The starting design is a 71-residue minibinder, two helices joined by a long acidic loop, modelled against an MBL fold metallo-hydrolase from a Candidatus Bathyarchaeota archaeon. All structures and binding effects described here are computed and would need confirming by experiment.

Target: MLFTLENFHPSLKEIYLVQGIGLCSNIYIINRGKPTLIDCGNGLTENSIKPYLDKLLIRNIEQVVLTHNHLDHTGGLREILRYFKPKIFIHKLDFKLPFLTNKSLTSFVEDNNVISIGEGELTVLHTPGHTAGSICIYEEKNKILFSGDTVFPGGFFGRTDLPTGNFKALINSLKRLTNLDAEFLLAGHEEPVFKNAKKHIEASYKAALNFF

Starting design: SERAQREYELRGLVYFLQDENEKRFVEYLRRTGKMGEDDDEADVDVEDDEEDERIIDSFLAFIEDLIKRLL

Backbone model:
Amino acid sequence: MLFTLENFHPSLKEIYLVQGIGLCSNIYIINRGKPTLIDCGNGLTENSIKPYLDKLLIRNIEQVVLTHNHLDHTGGLREILRYFKPKIFIHKLDFKLPFLTNKSLTSFVEDNNVISIGEGELTVLHTPGHTAGSICIYEEKNKILFSGDTVFPGGFFGRTDLPTGNFKALINSLKRLTNLDAEFLLAGHEEPVFKNAKKHIEASYKAALNFF
Amino acid sequence: SERAQREYELRGLVYFLQDENEKRFVEYLRRTGKMGEDDDEADVDVEDDEEDERIIDSFLAFIEDLIKRLL
């Protein structure tokens, strides 16, 4: 299902959500000069990205940013590669074969790296915990946090019991994220938050501390 | 809810199988000489190999079927 996020707030101009069906990530499309995907879903037919790109008249994807290496976020990359040759951004600690085999298109990101989207910039935050190479992406001008599976609305956070998961690392990542002046929370699952994302991040941190 | 618990459990299974398949693929690359024992996965170039693509396709088809059967 396609959502035009600008309809909820003008700061989200040219940002779109393809909400995943079943075990599938949210897919964010940013069309601000350099068309960019944040995650790719699971690659199943019901979560196909291309029909939505056609609907939006987006004729190229120049960049794909993967928040982490789980298949429900990366599975759609094979579809994107059938049509385009994007630069693929992922943290090196989450680069895994055979799924991410396009090394020639892959650029490894590190903490505080900056990715241009044309009209604006994305700042990479290395936020290990859910996976070792999990990242969040912060668009500072519009106060937008793409949190992958690190922060969820309502005081929830990513599970850490899977391969490369680390609960202490997650707590440290959540603590760091509370310092952001975030207004919008665009997580890897669940509904977007269109107001006071900082309070949601604080709730996730406090909840993780109480669980610890 | 019962649906939320099932989705949680399915994700765990899917991600553990993903991890297992990734390990088996690295073992395959080392066994076939495409990757040295000391190589990092980031140092390996496996583009344009039909056998490797077939293995990747087989794994993804299995995961797709699993997800459809469990959800």

The binder's first helix lies across several target loops, with Tyr15 hydrogen-bonded to target Asp72 and Gln18 to the backbone of target Asn69 and Leu71. Its connecting loop runs past target Lys92, Lys96, Leu97 and Lys103. Its second helix covers target Leu23, Leu44 and Leu71 and forms salt bridges with target Arg78. Each step is compared with the template, the best design up to that point.

## Step 1: R11W and D19W

The predicted affinity for R11W with D19W is compromised. In the first helix, Trp11 keeps the arginine's contacts with target Leu23 and His189 and adds Cys24 and Asp72, while Trp19 reaches beyond target Pro163 to Lys96 and Thr164. However, binder Glu41 and Val44 lose interactions with target Leu97, and binder Leu60 leaves target Phe99. The bulky rings may gain local contact at the expense of the fit elsewhere.

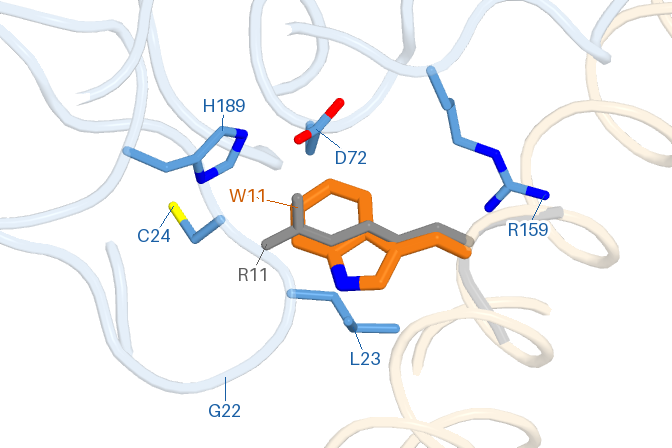
R11W near target Leu23, Asp72 and His189, with the old side chain gray, the new one orange and target residues blue. The close-ups each come from a single predicted structure, whose polar contacts are dashed; a bond that most other predictions lack is treated as absent in the text.

## Step 2: E7F and A42L

With E7F and A42L, predicted binding goes down. Binder Glu7 only grazes target Gly22 and Leu23, and phenylalanine finds no lasting partner there. In the loop, Leu42 trades target Lys92 for Phe95 while retaining Phe108. Binder Glu64 gains a salt bridge to target Arg78, but several contacts with target Leu97 and Pro98 disappear, perhaps because the larger residue shifts the loop.

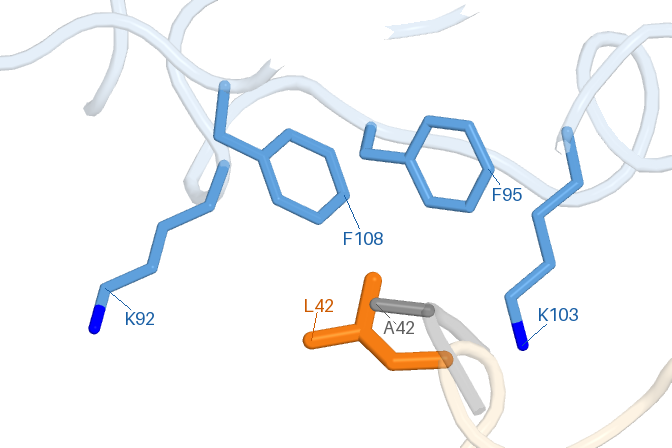
A42L beside target Lys92, Phe95, Lys103 and Phe108.

## Step 3: Y8R and V44E

Y8R with V44E is predicted to reduce affinity sharply, and the variant cannot be placed reliably. In the template, binder Tyr8 rests against target Arg159, and Val44 against target Leu97. The substitutions would bring like charges together at the first site and bury a carboxylate at the second, either of which could be costly.

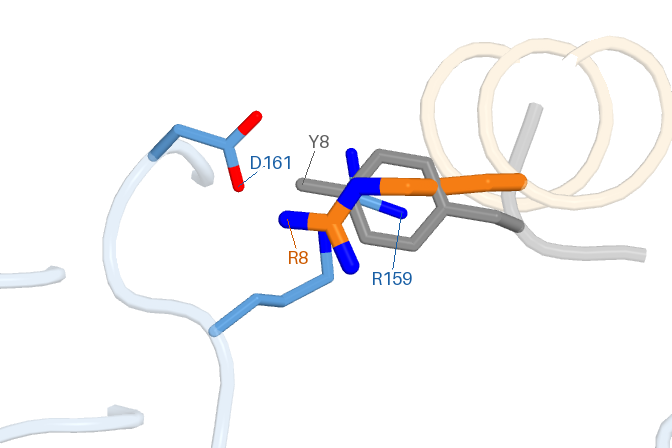
Y8R with target Arg159 and Asp161.

## Step 4: R11E and E22I

For R11E with E22I, predicted affinity is severely compromised, and no dependable binding mode emerges. R11E reverses a charge that lies against target Leu23 and His189, while E22I removes an acid beside target Lys96. Both could worsen the electrostatic match, but their effects cannot be separated.

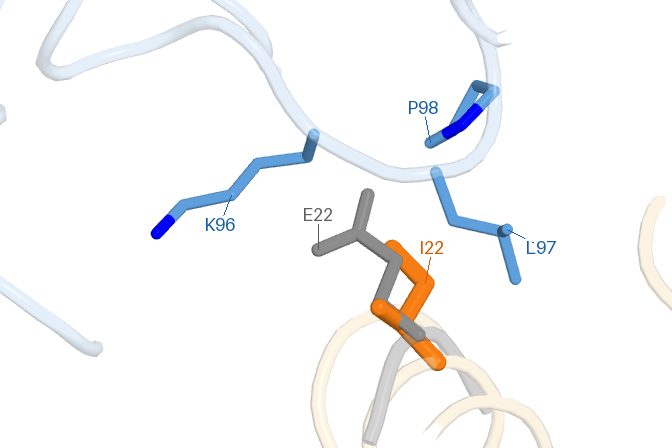
E22I with target Lys96, Leu97 and Pro98.

## Step 5: Y15R and E64G

If Y15R and E64G are made, predicted binding falls steeply and the binder's position becomes uncertain. Binder Tyr15 ordinarily sits among target His70, Asp72 and Leu162, combining a flat ring with a hydrogen bond to the aspartate, which arginine may struggle to reproduce. Glycine at binder position 64 removes the side chain touching target Leu44 and could also weaken the second helix.

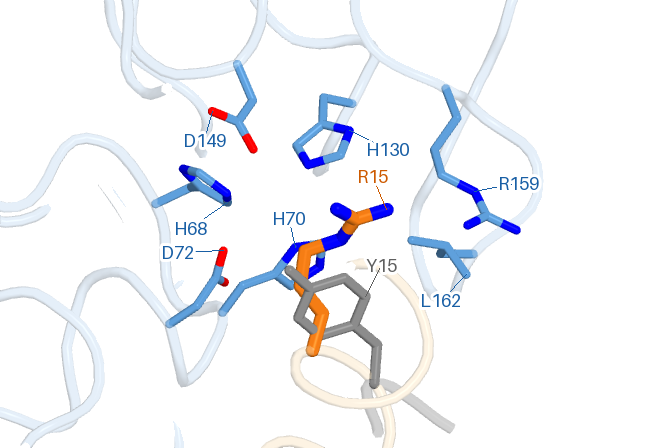
Y15R laid onto the earlier design's pose, near target His70, Asp72 and Leu162.

## Step 6: Y8F and L29E

Relative to the template, Y8F with L29E is predicted to reduce affinity greatly, again without a trustworthy pose. Binder Tyr8 hydrogen-bonds to target Arg159 through its backbone, so that bond should not need the hydroxyl. Binder Leu29 only brushes target Leu97, and the contacts leave so large a loss unexplained.

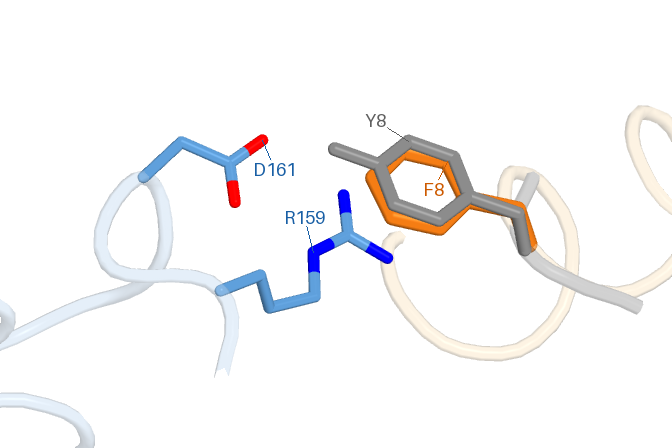
Y8F with target Arg159 and Asp161.

## Step 7: E41G and E47D

Modelled affinity is compromised by E41G with E47D, both in the binder's loop. Glu41 forms a salt bridge with target Lys96 and a hydrogen bond to the Leu97 backbone, whereas glycine merely skims target Phe95 and Leu100. The shorter Asp47 gives up a hydrogen bond to target Ser104 and touches Thr101. Binder Glu22 takes over the bridge to Lys96, so lost contact with Leu97 or a looser loop may matter more than charge.

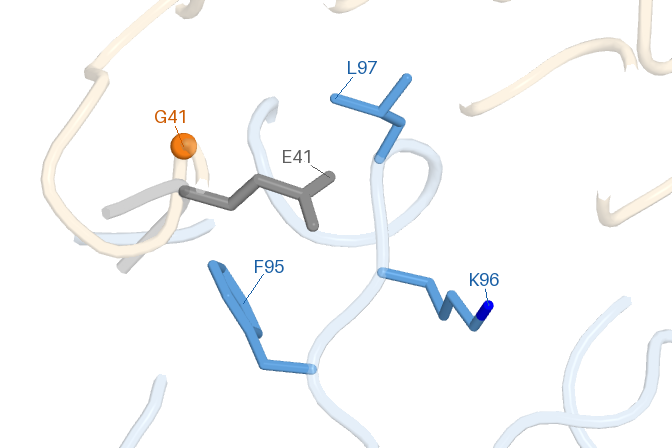
E41G beside target Phe95, Lys96 and Leu97.

## Step 8: A42V and D43E

With A42V and D43E, binding is expected to go down. Binder Val42 contacts target Leu100 in place of Lys92 and Phe108, and Glu43 loses the backbone hydrogen bond that aspartate makes to target Lys103. Binder Glu41 also comes away from target Leu97, suggesting that even modest enlargements can reseat this loop.

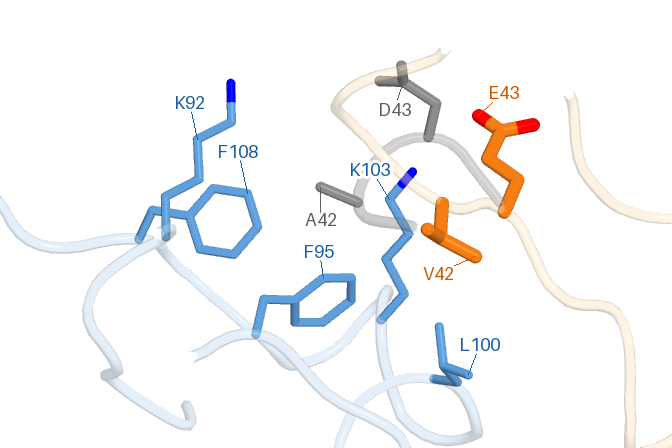
A42V and D43E near target Lys92, Leu100, Lys103 and Phe108.

## Step 9: D43I and V44S

D43I with V44S is predicted to reduce affinity. Binder Ile43 lies against target Phe95 and Lys103, but the small, polar Ser44 lacks valine's contact with target Leu97. Backbone hydrogen bonding to Lys103 passes from binder residues 42 and 43 to Asp40, and binder Glu41 loses Leu97. The rearranged loop appears to give up more than it gains.

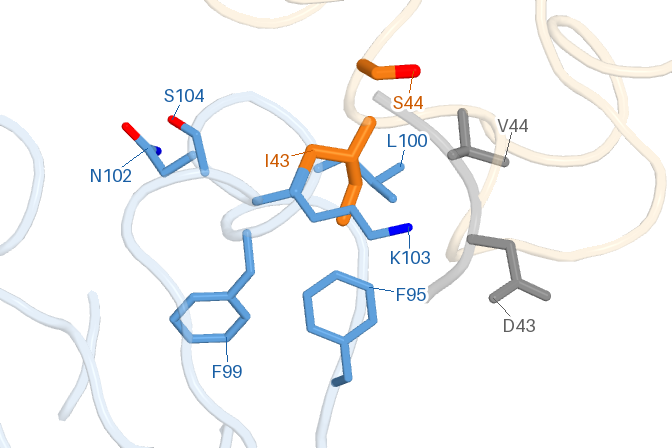
D43I and V44S, with the old binder laid onto the new pose, near target Phe95, Leu100 and Lys103.

## Step 10: N21F and E41P

Predicted affinity for N21F with E41P is improved. In the first helix, Asn21 scarcely reaches target Pro98, whereas phenylalanine rests against both Pro98 and Phe99, a nonpolar surface well suited to an aromatic ring. Binder Pro41 stays against target Leu97 but gives up glutamate's salt bridge and hydrogen bond, and a few other contacts with target Leu97 and Lys103 lapse. The new hydrophobic contact plausibly outweighs these losses, although proline may also stiffen the loop. Both substitutions enter the template.

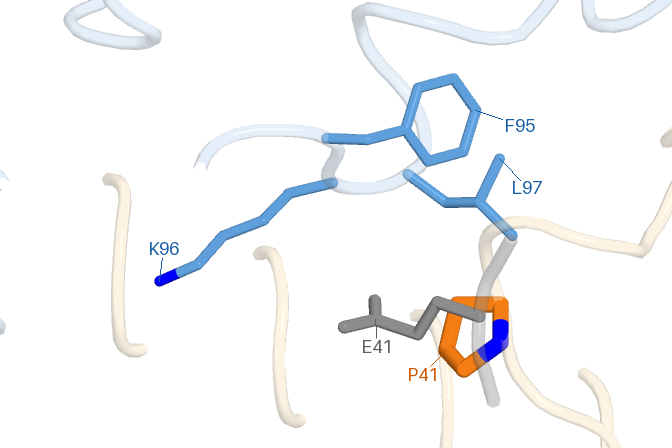
E41P beside target Phe95, Lys96 and Leu97.

## Step 11: R11A and E22P

If R11A and E22P are introduced, predicted binding drops sharply. In the current template, binder Arg11 forms a salt bridge with target Asp72; alanine retains only the contact with target Leu23. Binder Pro22 leaves target Lys96 for Leu97 and Pro98, and binder Ile56 loses target Phe99. The missing bridge and a helix distorted by proline are both plausible causes.

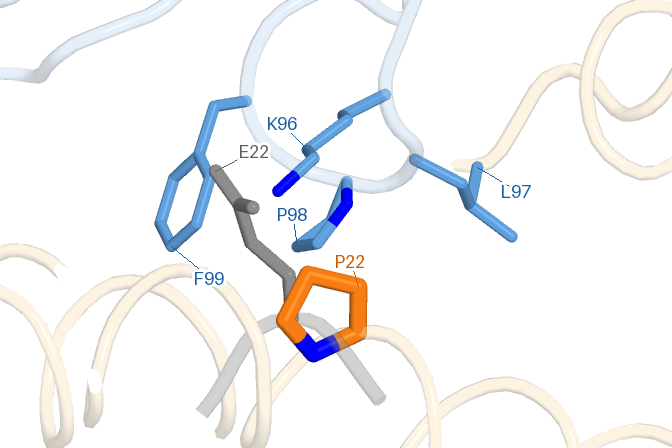
E22P with target Lys96, Leu97, Pro98 and Phe99.

## Step 12: E22I and D43Y

E22I with D43Y is expected to reduce affinity greatly. Binder Ile22 touches target Leu97 instead of Lys96 and Phe99. Binder Tyr43, replacing an aspartate that now hardly meets target Lys103, reaches target Phe108 as binder Ala42 loses it. Several contacts are gained elsewhere, so the size of the loss is hard to explain, though removing two acids near a lysine-rich surface may contribute.

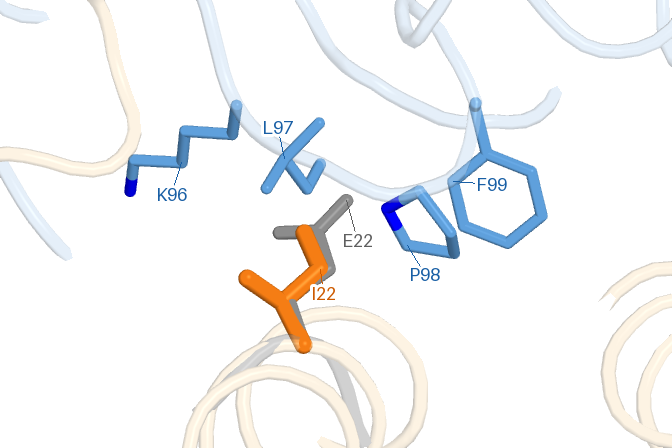
E22I near target Lys96, Leu97 and Phe99.

## Step 13: Y8F and P41E

Predicted affinity for Y8F with P41E is essentially unaltered. Binder Phe8 keeps both of tyrosine's interactions with target Arg159, and Glu41 recovers its bonds to target Lys96 and Leu97. Unless the two effects cancel, this points to N21F as the main gain in step 10. It also suggests L29E as the larger liability in step 6, although the template has since changed. Tyr8 and Pro41 are retained.

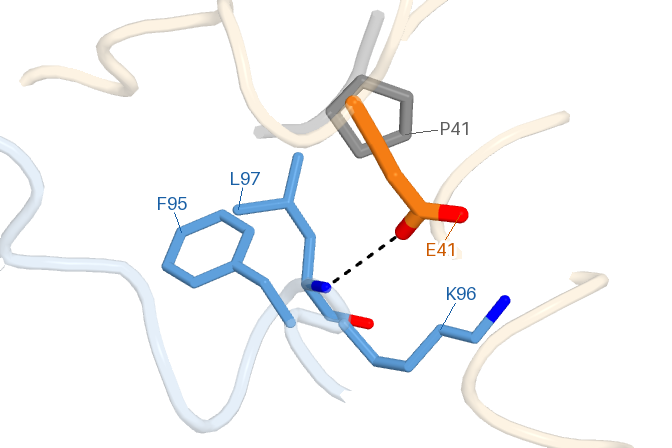
P41E beside target Phe95, Lys96 and Leu97.

## Step 14: F16R and T32I

With F16R and T32I, both in the first helix, predicted binding goes up. Phe16 has no persistent target contact in this template, whereas arginine forms a salt bridge with target Asp161, hydrogen-bonds to its backbone and lies along Leu162. These gains seem to outweigh the nearby positive charge of target Arg159. Binder residue 32 stays clear of the target, so Arg16 is the likelier contributor, though it is not tested alone. Both substitutions are carried forward.

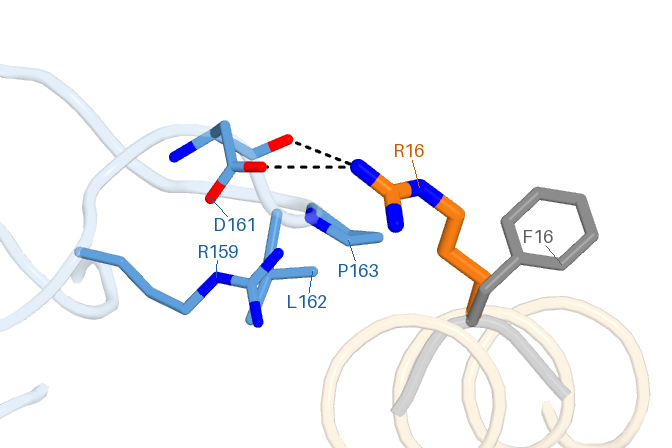
F16R among target Arg159, Asp161, Leu162 and Pro163.

## Step 15: Q18S and F21M

Compared with the template, Q18S with F21M is predicted to weaken binding severely. Binder Gln18 hydrogen-bonds to the backbone of target Asn69 and Leu71, which serine appears too short to reach. Binder Met21 fails to hold the ring's place against target Pro98 and Phe99. Binder Glu22 and Ile56 also lose Phe99, and Glu53 its bridge to target Arg78, consistent with a wider loosening of the interface.

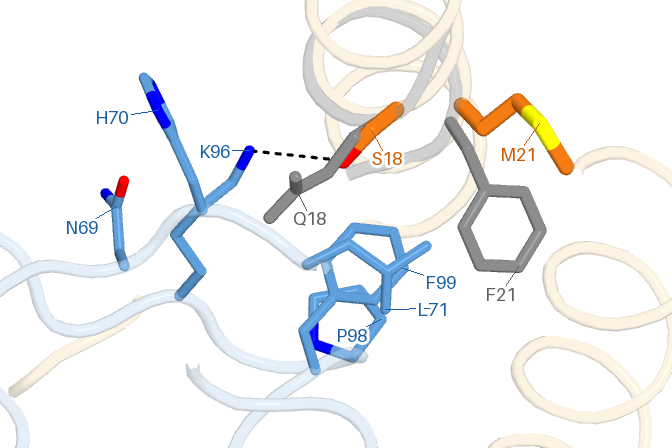
Q18S and F21M near target Asn69, Leu71, Pro98 and Phe99.

## Step 16: F62A and L70N

Modelled affinity is about the same with F62A and L70N. Neither of these second-helix positions engages the target before or after substitution, which probably explains the tolerance. The template is kept.

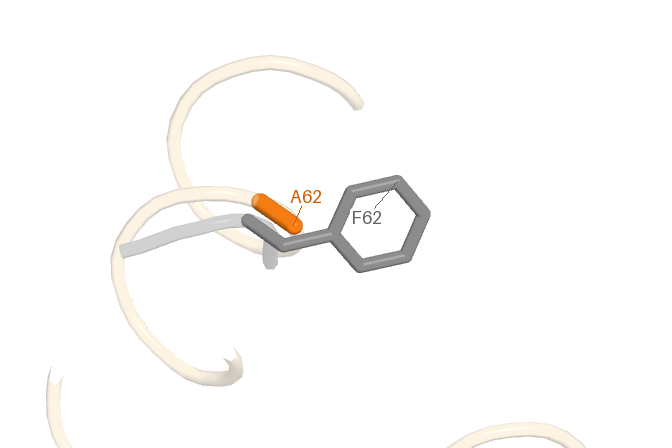
F62A, with no target residue close enough to be drawn.

## Step 17: E22N and E53K

If E22N and E53K are made, predicted binding goes down. Binder Asn22 exchanges target Lys96 and Phe99 for Leu97, and Lys53 replaces a salt bridge to target Arg78 with a glancing contact between like charges. New contacts from binder Val26 and Ile56 apparently do not compensate, and neither substitution is adopted.

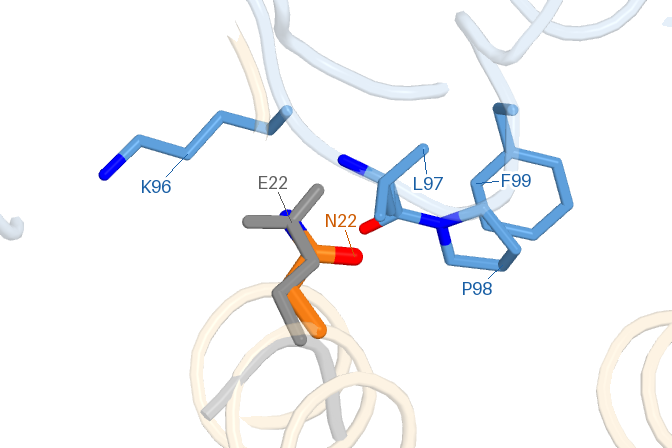
E22N with target Lys96, Leu97, Pro98 and Phe99.

## The final design and what the target favors

The best design is that of step 14, carrying F16R, N21F, T32I and E41P. It is predicted to bind far better than the starting design, with a confidently modelled interface.

Final design: SERAQREYELRGLVYRLQDEFEKRFVEYLRRIGKMGEDDDPADVDVEDDEEDERIIDSFLAFIEDLIKRLL

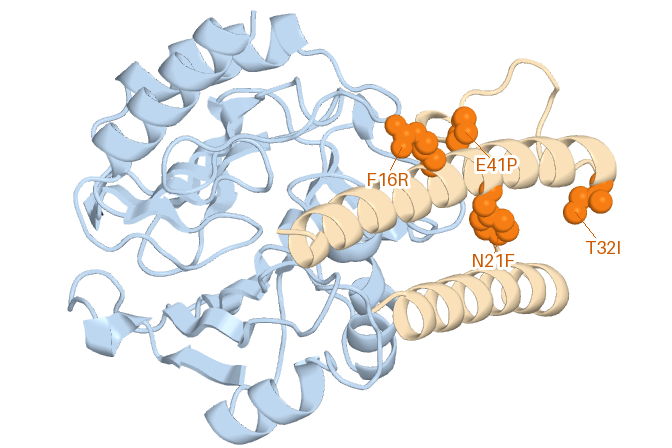
The final complex, with the target pale blue, the binder pale orange and side chains that differ from the start as orange spheres.

Because substitutions come in pairs, preferences at single positions remain inferences. On the binder's first helix, the predictions favor an aromatic ring at 21 against target Pro98 and Phe99, and arginine at 16 for target Asp161. They also favor keeping Arg11 and Tyr15 at target Asp72, Gln18 for its reach to the target backbone, and Glu22 beside target Lys96 and Phe99. Either tyrosine or phenylalanine appears to serve at binder position 8.

In the binder's loop, the predictions accept proline or glutamate at 41 and favor a small residue at 42 and aspartate at 43. On the second helix, acids at 53 and 57 pair with target Arg78, while nonpolar residues at 56, 59, 60 and 67 cover hydrophobic surface; positions 62 and 70 appear tolerant. The changes to avoid, on these predictions, are like charges facing target Arg78, the introduction of glycine or proline into the helices, polar replacements for binder Leu29 or Val44, and added bulk that displaces existing contacts.